# A helical minibinder against ATP synthase subunit delta

The surface covered by this binder was a largely hydrophobic patch of helices and loops, edged with charged residues, on ATP synthase subunit delta from *Shouchella clausii*. The 73-residue starting design laid its second and third helices across it.

Target sequence: MSNKAVANRYAVALFELAEEKGQTDVFERELELVQEVFETTPQLETVLAQPGLAADKKQALLRDAFQAHLSPAVMNTINLLMERGRYSEIVGLAGEYKQLNDDKKGIAEATVFSVKALSDSEKNQIAAVFAPKAGKRELRVVNVVDSALIGGLKVRVGDRVFDGSIQGQLKRLEKQLVAGQ

Starting binder: MSSSSSDDDDRELERRFRRMIRESPPNSEFRRAAEKILDAYLNSKDPLFREFLKVLMRIMMFLRDRAERRRRQ

Backbone model:
């Protein structure tokens, strides 16, 4: 079973529980915290994998270190994954959970292609304009500079493309001439 | 004649962790957990267990710092 599939299963279970408790955003923040710890403390996975340390001892001490910052459900899930030696799934869990919570909130990622890097203000304006056009409540913009663009913007949200580039304008004009036949 | 910078790093880690404990609210769950981890570190002779405890000390300081930044935002 792939690491992504395992992480997804745990994320779905946690998300369902968080929905029951009205704590979906709380669990997301807690999982992001855990992800950040694992990403910024590379020695953690190494010491967790050491067979010379009793598993229950490692789990008790990790619970001591984390529990003031985590809901019991999140803490228990992390311990369960560690008990089964699934450390890479712990990092992936936060991403899978975030996707579930984004879907519930109507948030999607939008890739914006532009000739020049966009400021945060420009990203926010594009998100506000294109979120309703894409049928979303909110867009999280990822800017990709594409120096081959002659001008304008191209916005991709999932399968939808909103191509306002000069290249796209020329292609639309070409299609109109053909369709007029 | 092993690396003295490693011993210096360990002493600095311990010093920072003790400061974090002193600055934590009295009787808080976090402070009690930090004191427990420090006590285990000071009393352990097992090199693997000591390395694990040092990682936990770094994690707890990170969690403390992150929680403080979040409260101020």
């Amino acid at each position: 079973m792939s690491n992504k599939a395992v992480a997804n299963r745990y994320a779905v279970a946690l998300f369902e529980l968080a929905e029951e408790k009205g704590q979906t955003d709380v669990f997301e923040r807690e999982l992001e915290l855990v992800q950040e710890v694992f990403e910024t403390t590379p020695q953690l996975e190494t010491v967790l994998a050491q067979p010379g340390l009793a598993a229950d001892k490692k789990q008790a001490l990790l619970r001591d270190a984390f529990q003031a910052h985590l809901s019991p459900a999140v803490m228990n899930t992390i311990n369960l994954l560690m008990e089964r030696g699934r450390y890479s799934e712990i990092v992936g869990l936060a991403g899978e959970y975030k996707q579930l919570n984004d879907d519930k909130k109507g948030i999607a990622e939008a890739t914006v292609f532009s000739v020049k890097a966009l400021s945060d203000s420009e990203k926010n304006q594009i998100a506000a304009v294109f979120a309703p056009k894409a049928g979303k409540r909110e867009l999280r913009v990822v800017n990709v500079v594409d120096s081959a663009l002659i001008g304008g913007l191209k916005v991709r949200v999932g399968d939808r493309v909103f191509d306002g580039s000069i290249q796209g304008q020329l292609k639309r004009l070409e299609k109109q001439l053909v369709a007029g036949q | 004649m092993s690396s003295s910078s490693s011993d210096d790093d360990d002493r600095e880690l311990e010093r920072r962790f003790r400061r974090m404990i002193r600055e934590s609210p009295p009787n808080s769950e976090f402070r009690r957990a930090a004191e427990k981890i420090l006590d285990a570190y000071l009393n352990s002779k097992d090199p693997l267990f000591r390395e694990f405890l040092k990682v936990l000390m770094r994690i707890m300081m990170f969690l403390r710092d992150r929680a403080e930044r979040r409260r101020r935002q």

Every structure and outcome here was computed, with the predicted interface scored and nothing measured. Each candidate was built on the running best and compared with it, and all changes were to the binder.

## 1. F30I, K36R, I37V and L53F

In the starting design, F30 rested on target A68 and H69, and K36 formed a salt bridge with target D64. I37 touched target A65, and binder L53 touched target L61.

Changing all four was predicted to be severely damaging. No reliable bound structure emerged, so the fault could not be located.

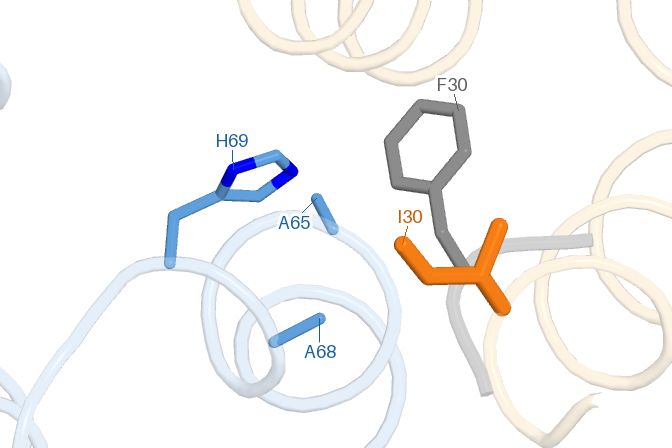
F30I beside target A65, A68 and H69, with the old side chain gray, the new one orange and target residues blue. Only one of the repeated predictions is pictured each time, with dashes for its possible hydrogen bonds; the discussion ignores those that don't recur across predictions.

## 2. I37V and L63S

This candidate shortened I37, over target A65, and put serine in place of L63, which lay against target L33, F66 and H69.

It was far inferior by the score and could not be placed with confidence. A small polar serine probably left a hydrophobic surface uncovered, although the valine may have shared the blame.

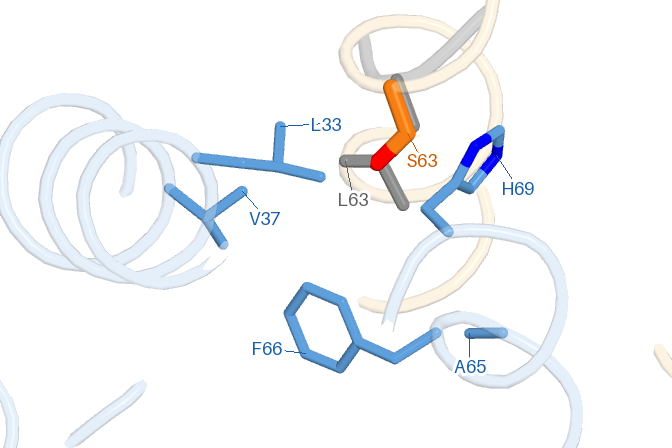
L63S with target L33, V37, A65, F66 and H69.

## 3. K36R, L48F, F52T and L63R

Binder L48 touched target L53, while F52 spread across target V47, L53, K58 and L61. Both were changed, along with K36, the partner of target D64, and L63, beside target L33, F66 and H69.

The prediction was heavy damage, again without a dependable complex. Introducing polarity at 52 and charge at 63 plausibly spoiled hydrophobic packing, but neither was isolated.

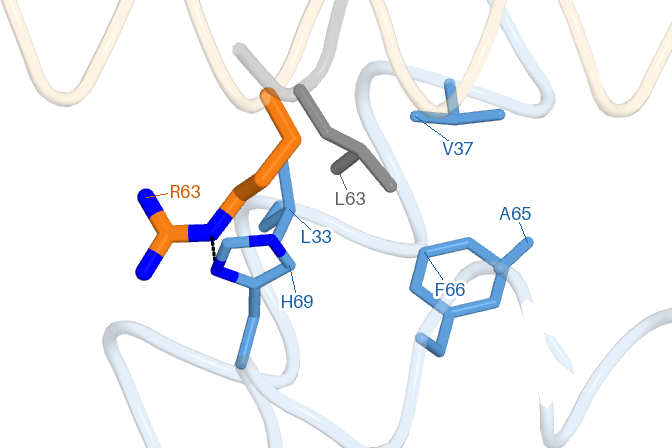
L63R amid target L33, V37, A65, F66 and H69.

## 4. I37L

Here I37, on target A65, became its isomer leucine.

The candidate was inferior by the score. Leucine only grazed target L61, and binder K36 lost its packing against target D64. The position of the side chain's branch seemed to matter, even at equal size.

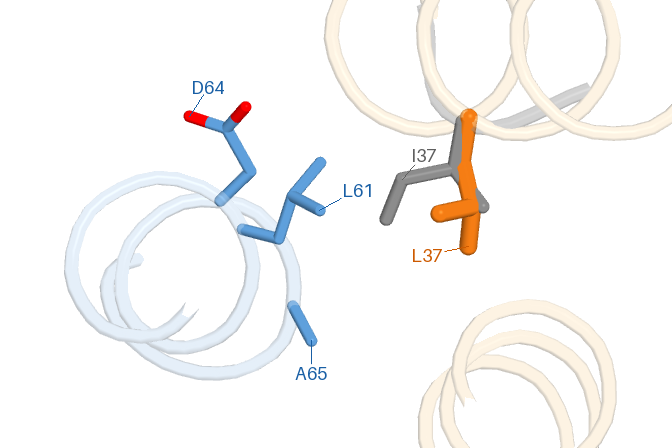
I37L near target L61, D64 and A65.

## 5. F52W

Tryptophan enlarged the ring that covered target V47, L53, K58 and L61.

This was predicted to be tolerated, with no clear gain. W52 reached target L44, L48 and L62 but left L61, and binder L48 picked up target Q50 and G52. Meanwhile, binder F30, I37 and V55 lost touch with target A68, A65 and V47, respectively. Gains and losses apparently cancelled, and the starting design remained the running best.

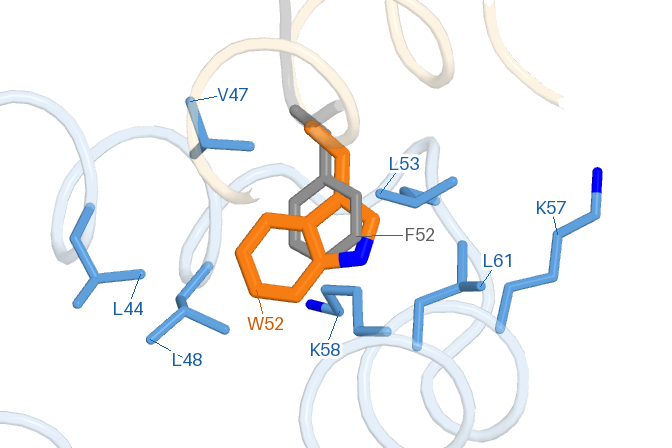
F52W among target L44, V47, L48, L53, K57, K58 and L61.

## 6. K36R and V55I

K36, paired with target D64, became arginine, and V55, resting on target L44 and V47, became isoleucine.

By the score this pair was far superior, and it became the running best. R36 kept the salt bridge, while I55 added target Q43 to the valine's contacts. Binder L48 also gained target Q50, and F52 gained target L48. Isoleucine's extra carbon may have filled spare room, but the credit belonged to the pair.

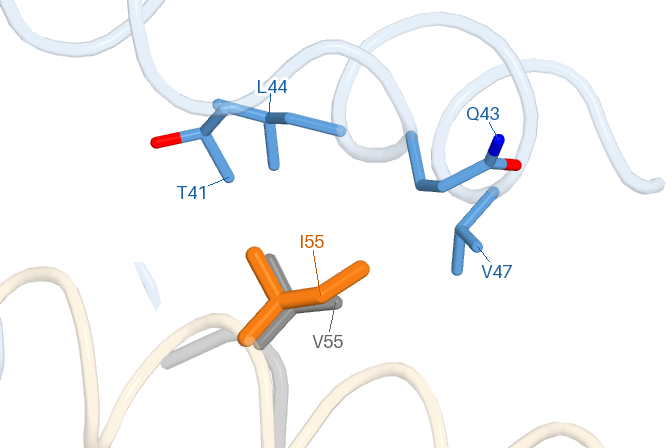
V55I against target T41, Q43, L44 and V47.

## 7. Y41F and F52L

Binder Y41 had no consistent contact with the target, whereas F52 now touched target V47, L48, L53, K58, L61 and L62.

Replacing both was predicted to be damaging. F41 still made no lasting contact, and L52 kept only target V47 and L61. The lost coverage may have cost something, though an effect of removing the tyrosine hydroxyl could not be excluded.

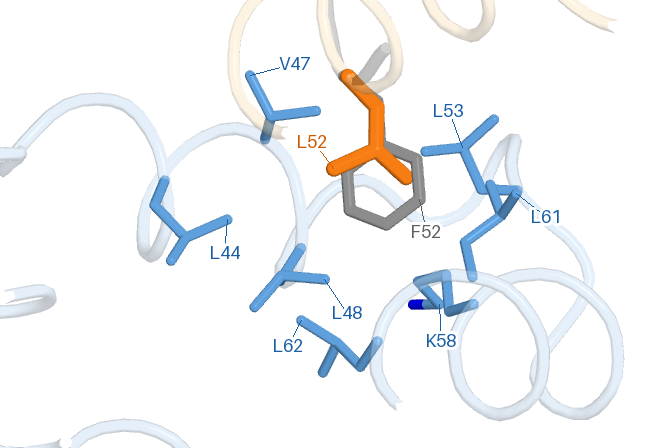
F52L with target L44, V47, L48, L53, K58, L61 and L62.

## 8. L63F

An aromatic ring replaced the leucine beside target L33, F66 and H69.

The result was inferior by the score. F63 exchanged target L33 for V37. Binder L56 gained target A65, but I59 lost target L44. The site appeared to require a particular shape as well as hydrophobicity.

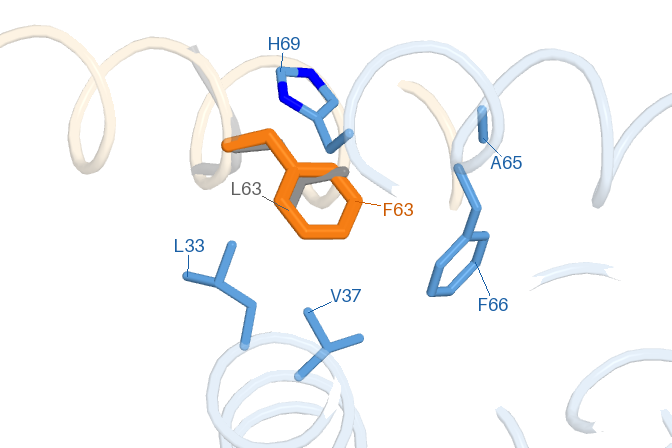
L63F next to target L33, V37, A65, F66 and H69.

## 9. L53F

Binder L53, which leaned on target L61, became phenylalanine.

This single change was predicted to be very damaging. F53 still touched target L61, but binder F49 no longer did. Crowding was a possible cause, although the contacts hardly explained so large a drop. The change may also have contributed to candidate 1's outcome.

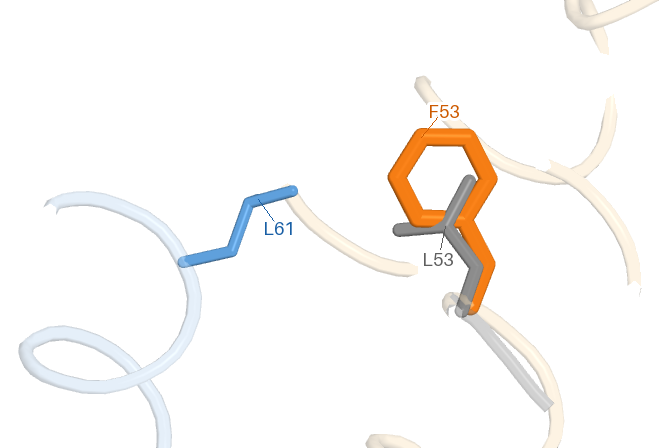
Binder L53F beside target L61.

## 10. F30N

The ring lying on target A68 and H69 gave way to a small, polar asparagine.

The change was predicted to be advantageous and entered the running best. N30 kept only target A68, so the contacts did not explain the gain. Evidently the ring was dispensable in this background.

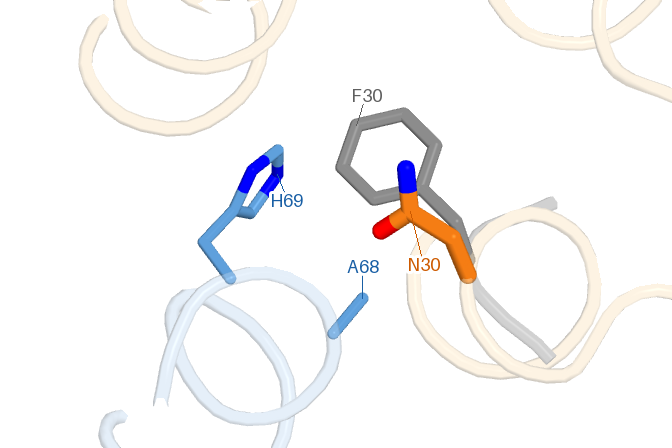
F30N by target A68 and H69.

## 11. R36L, I55V, M60L and F62M

R36 held the salt bridge to target D64, and I55 covered target Q43, L44 and V47. M60 sat on target A65, and F62 on target E36 and V37.

With all four changed, the design was far inferior by the score, and its placement was uncertain. Leucine could not pair with an aspartate, and valine undid the enlargement at 55, but any of the four could have contributed.

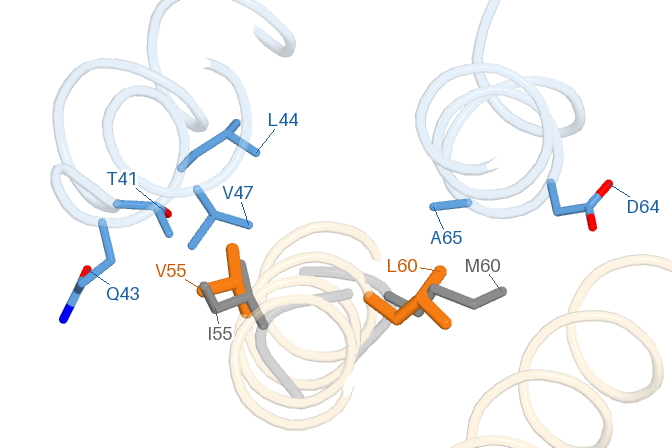
I55V and M60L with target T41, Q43, L44, V47, D64 and A65.

## 12. A33G and F52L

Glycine removed the methyl group of A33, which touched target D64. Leucine again replaced F52, which spanned target V47, L48, L53, K58 and L61.

The score was essentially unchanged, and the running best stood. G33 merely brushed target D64, and L52 retained target V47 and L61. Those were its contacts in candidate 7 too, so reduced coverage at 52 did not necessarily carry a penalty.

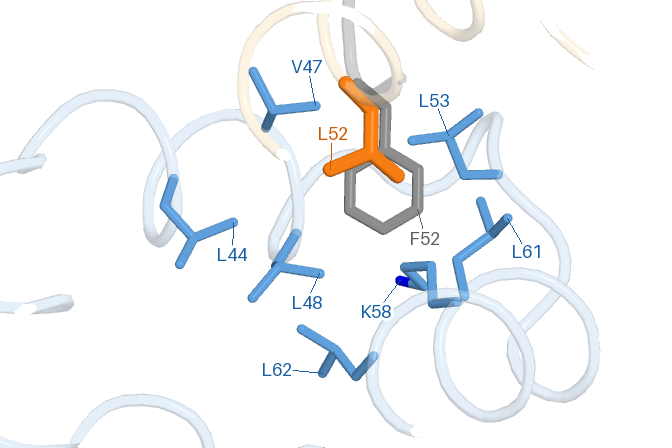
F52L facing target L44, V47, L48, L53, K58, L61 and L62.

## 13. N30F, A33G, F49L and F52L

This candidate repeated the changes at A33, by target D64, and F52, over the patch around target V47. It also returned N30, on target A68, to phenylalanine and shortened F49, which touched target L53, K57 and L61.

The combination was superior by the score and became the running best. F30 regained target H69, and G33 again skimmed D64. L49 kept target L53 and K57, while L52 lay on target V47, L48 and L53. Binder E29 gained packing on target Q67 and A68, and R36 on D64. Smaller side chains may have let the helices settle differently, but no single change could claim the gain.

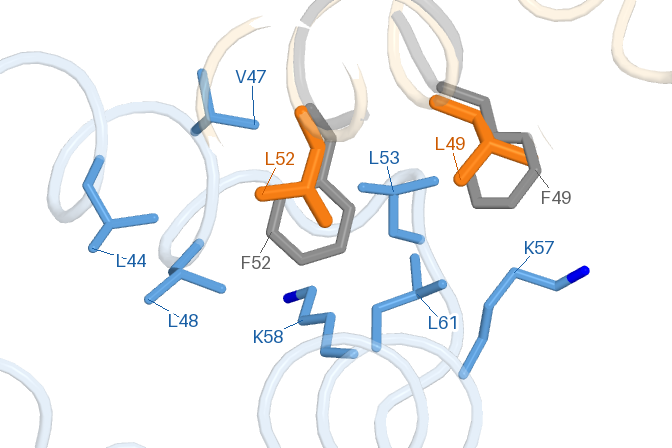
F52L and F49L with target L44, V47, L48, L53, K57, K58 and L61.

## 14. L53M and M60H

Methionine replaced binder L53, on target L61, and histidine replaced M60, on target A65.

Severe damage was predicted, with no trustworthy binding arrangement. A polar ring may have suited the alanine surface poorly, or position 53 may again have needed leucine's shape.

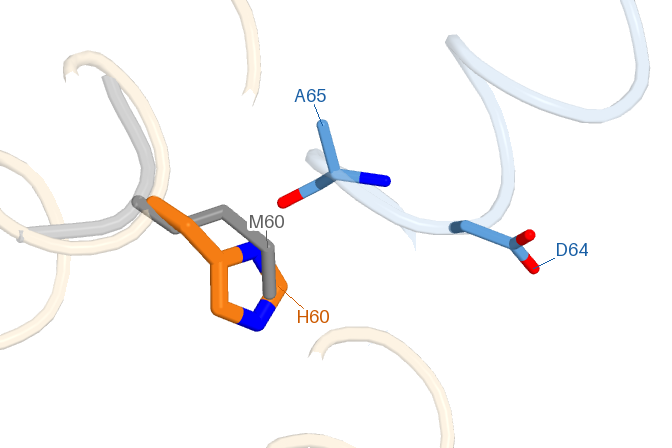
M60H near target D64 and A65.

## 15. R36N and L49W

Asparagine replaced the arginine paired with target D64, and tryptophan replaced L49, on target L53 and K57.

Together they were predicted to be tolerated, without displacing the running best. N36 formed a hydrogen bond to D64 in place of the salt bridge. W49 added target A54, K58 and L61, while binder L52 lost target L53. The wider coverage may have offset the lost charge pair, or both changes may have mattered little.

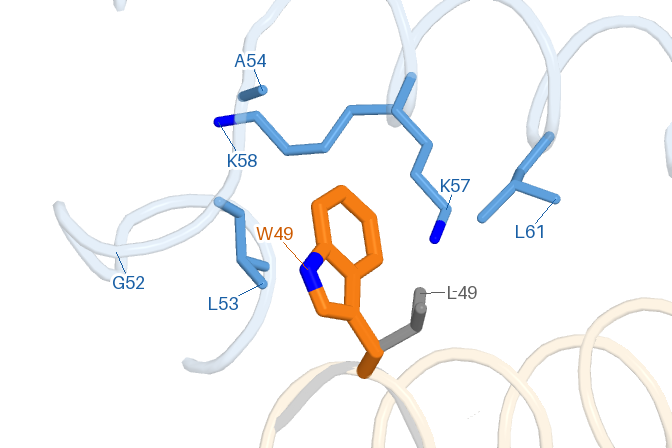
L49W against target G52, L53, A54, K57, K58 and L61.

## The resulting design

Candidate 13 was the overall best, far superior to the start by the score and with a confidently predicted interface. It carried A33G, K36R, F49L, F52L and V55I.

Its sequence: MSSSSSDDDDRELERRFRRMIRESPPNSEFRRGAERILDAYLNSKDPLLRELLKILMRIMMFLRDRAERRRRQ

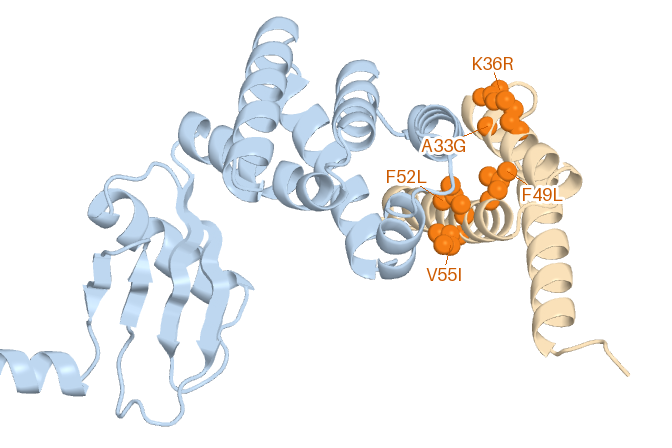
The whole final complex, with the target pale blue, the binder pale orange and side chains differing from the start as orange spheres.

## What this target wants from a binder

The predictions favored a hydrophobic face on the third helix, with leucine at 53 against target L61, isoleucine at 55 against target L44 and V47, and leucine at 63 against target L33, F66 and H69. L56, I59, M60 and F62 completed that face, though none was varied alone. On the second helix, isoleucine was preferred to leucine at 37.

At the edges, the best model paired binder R36 with target D64, R66 with target E36, and E29 with target Q67. Asparagine at 36 was tolerated alongside W49. Positions 49 and 52 accepted aromatic rings or leucine, and 30 accepted phenylalanine or asparagine, with the preference depending on accompanying changes.

The predictions argued against phenylalanine at 53 or 63. Less directly, they discouraged polar side chains at 52, 60 or 63 and losing polarity at 36. Overall, they favored well-fitted hydrophobic side chains over added bulk.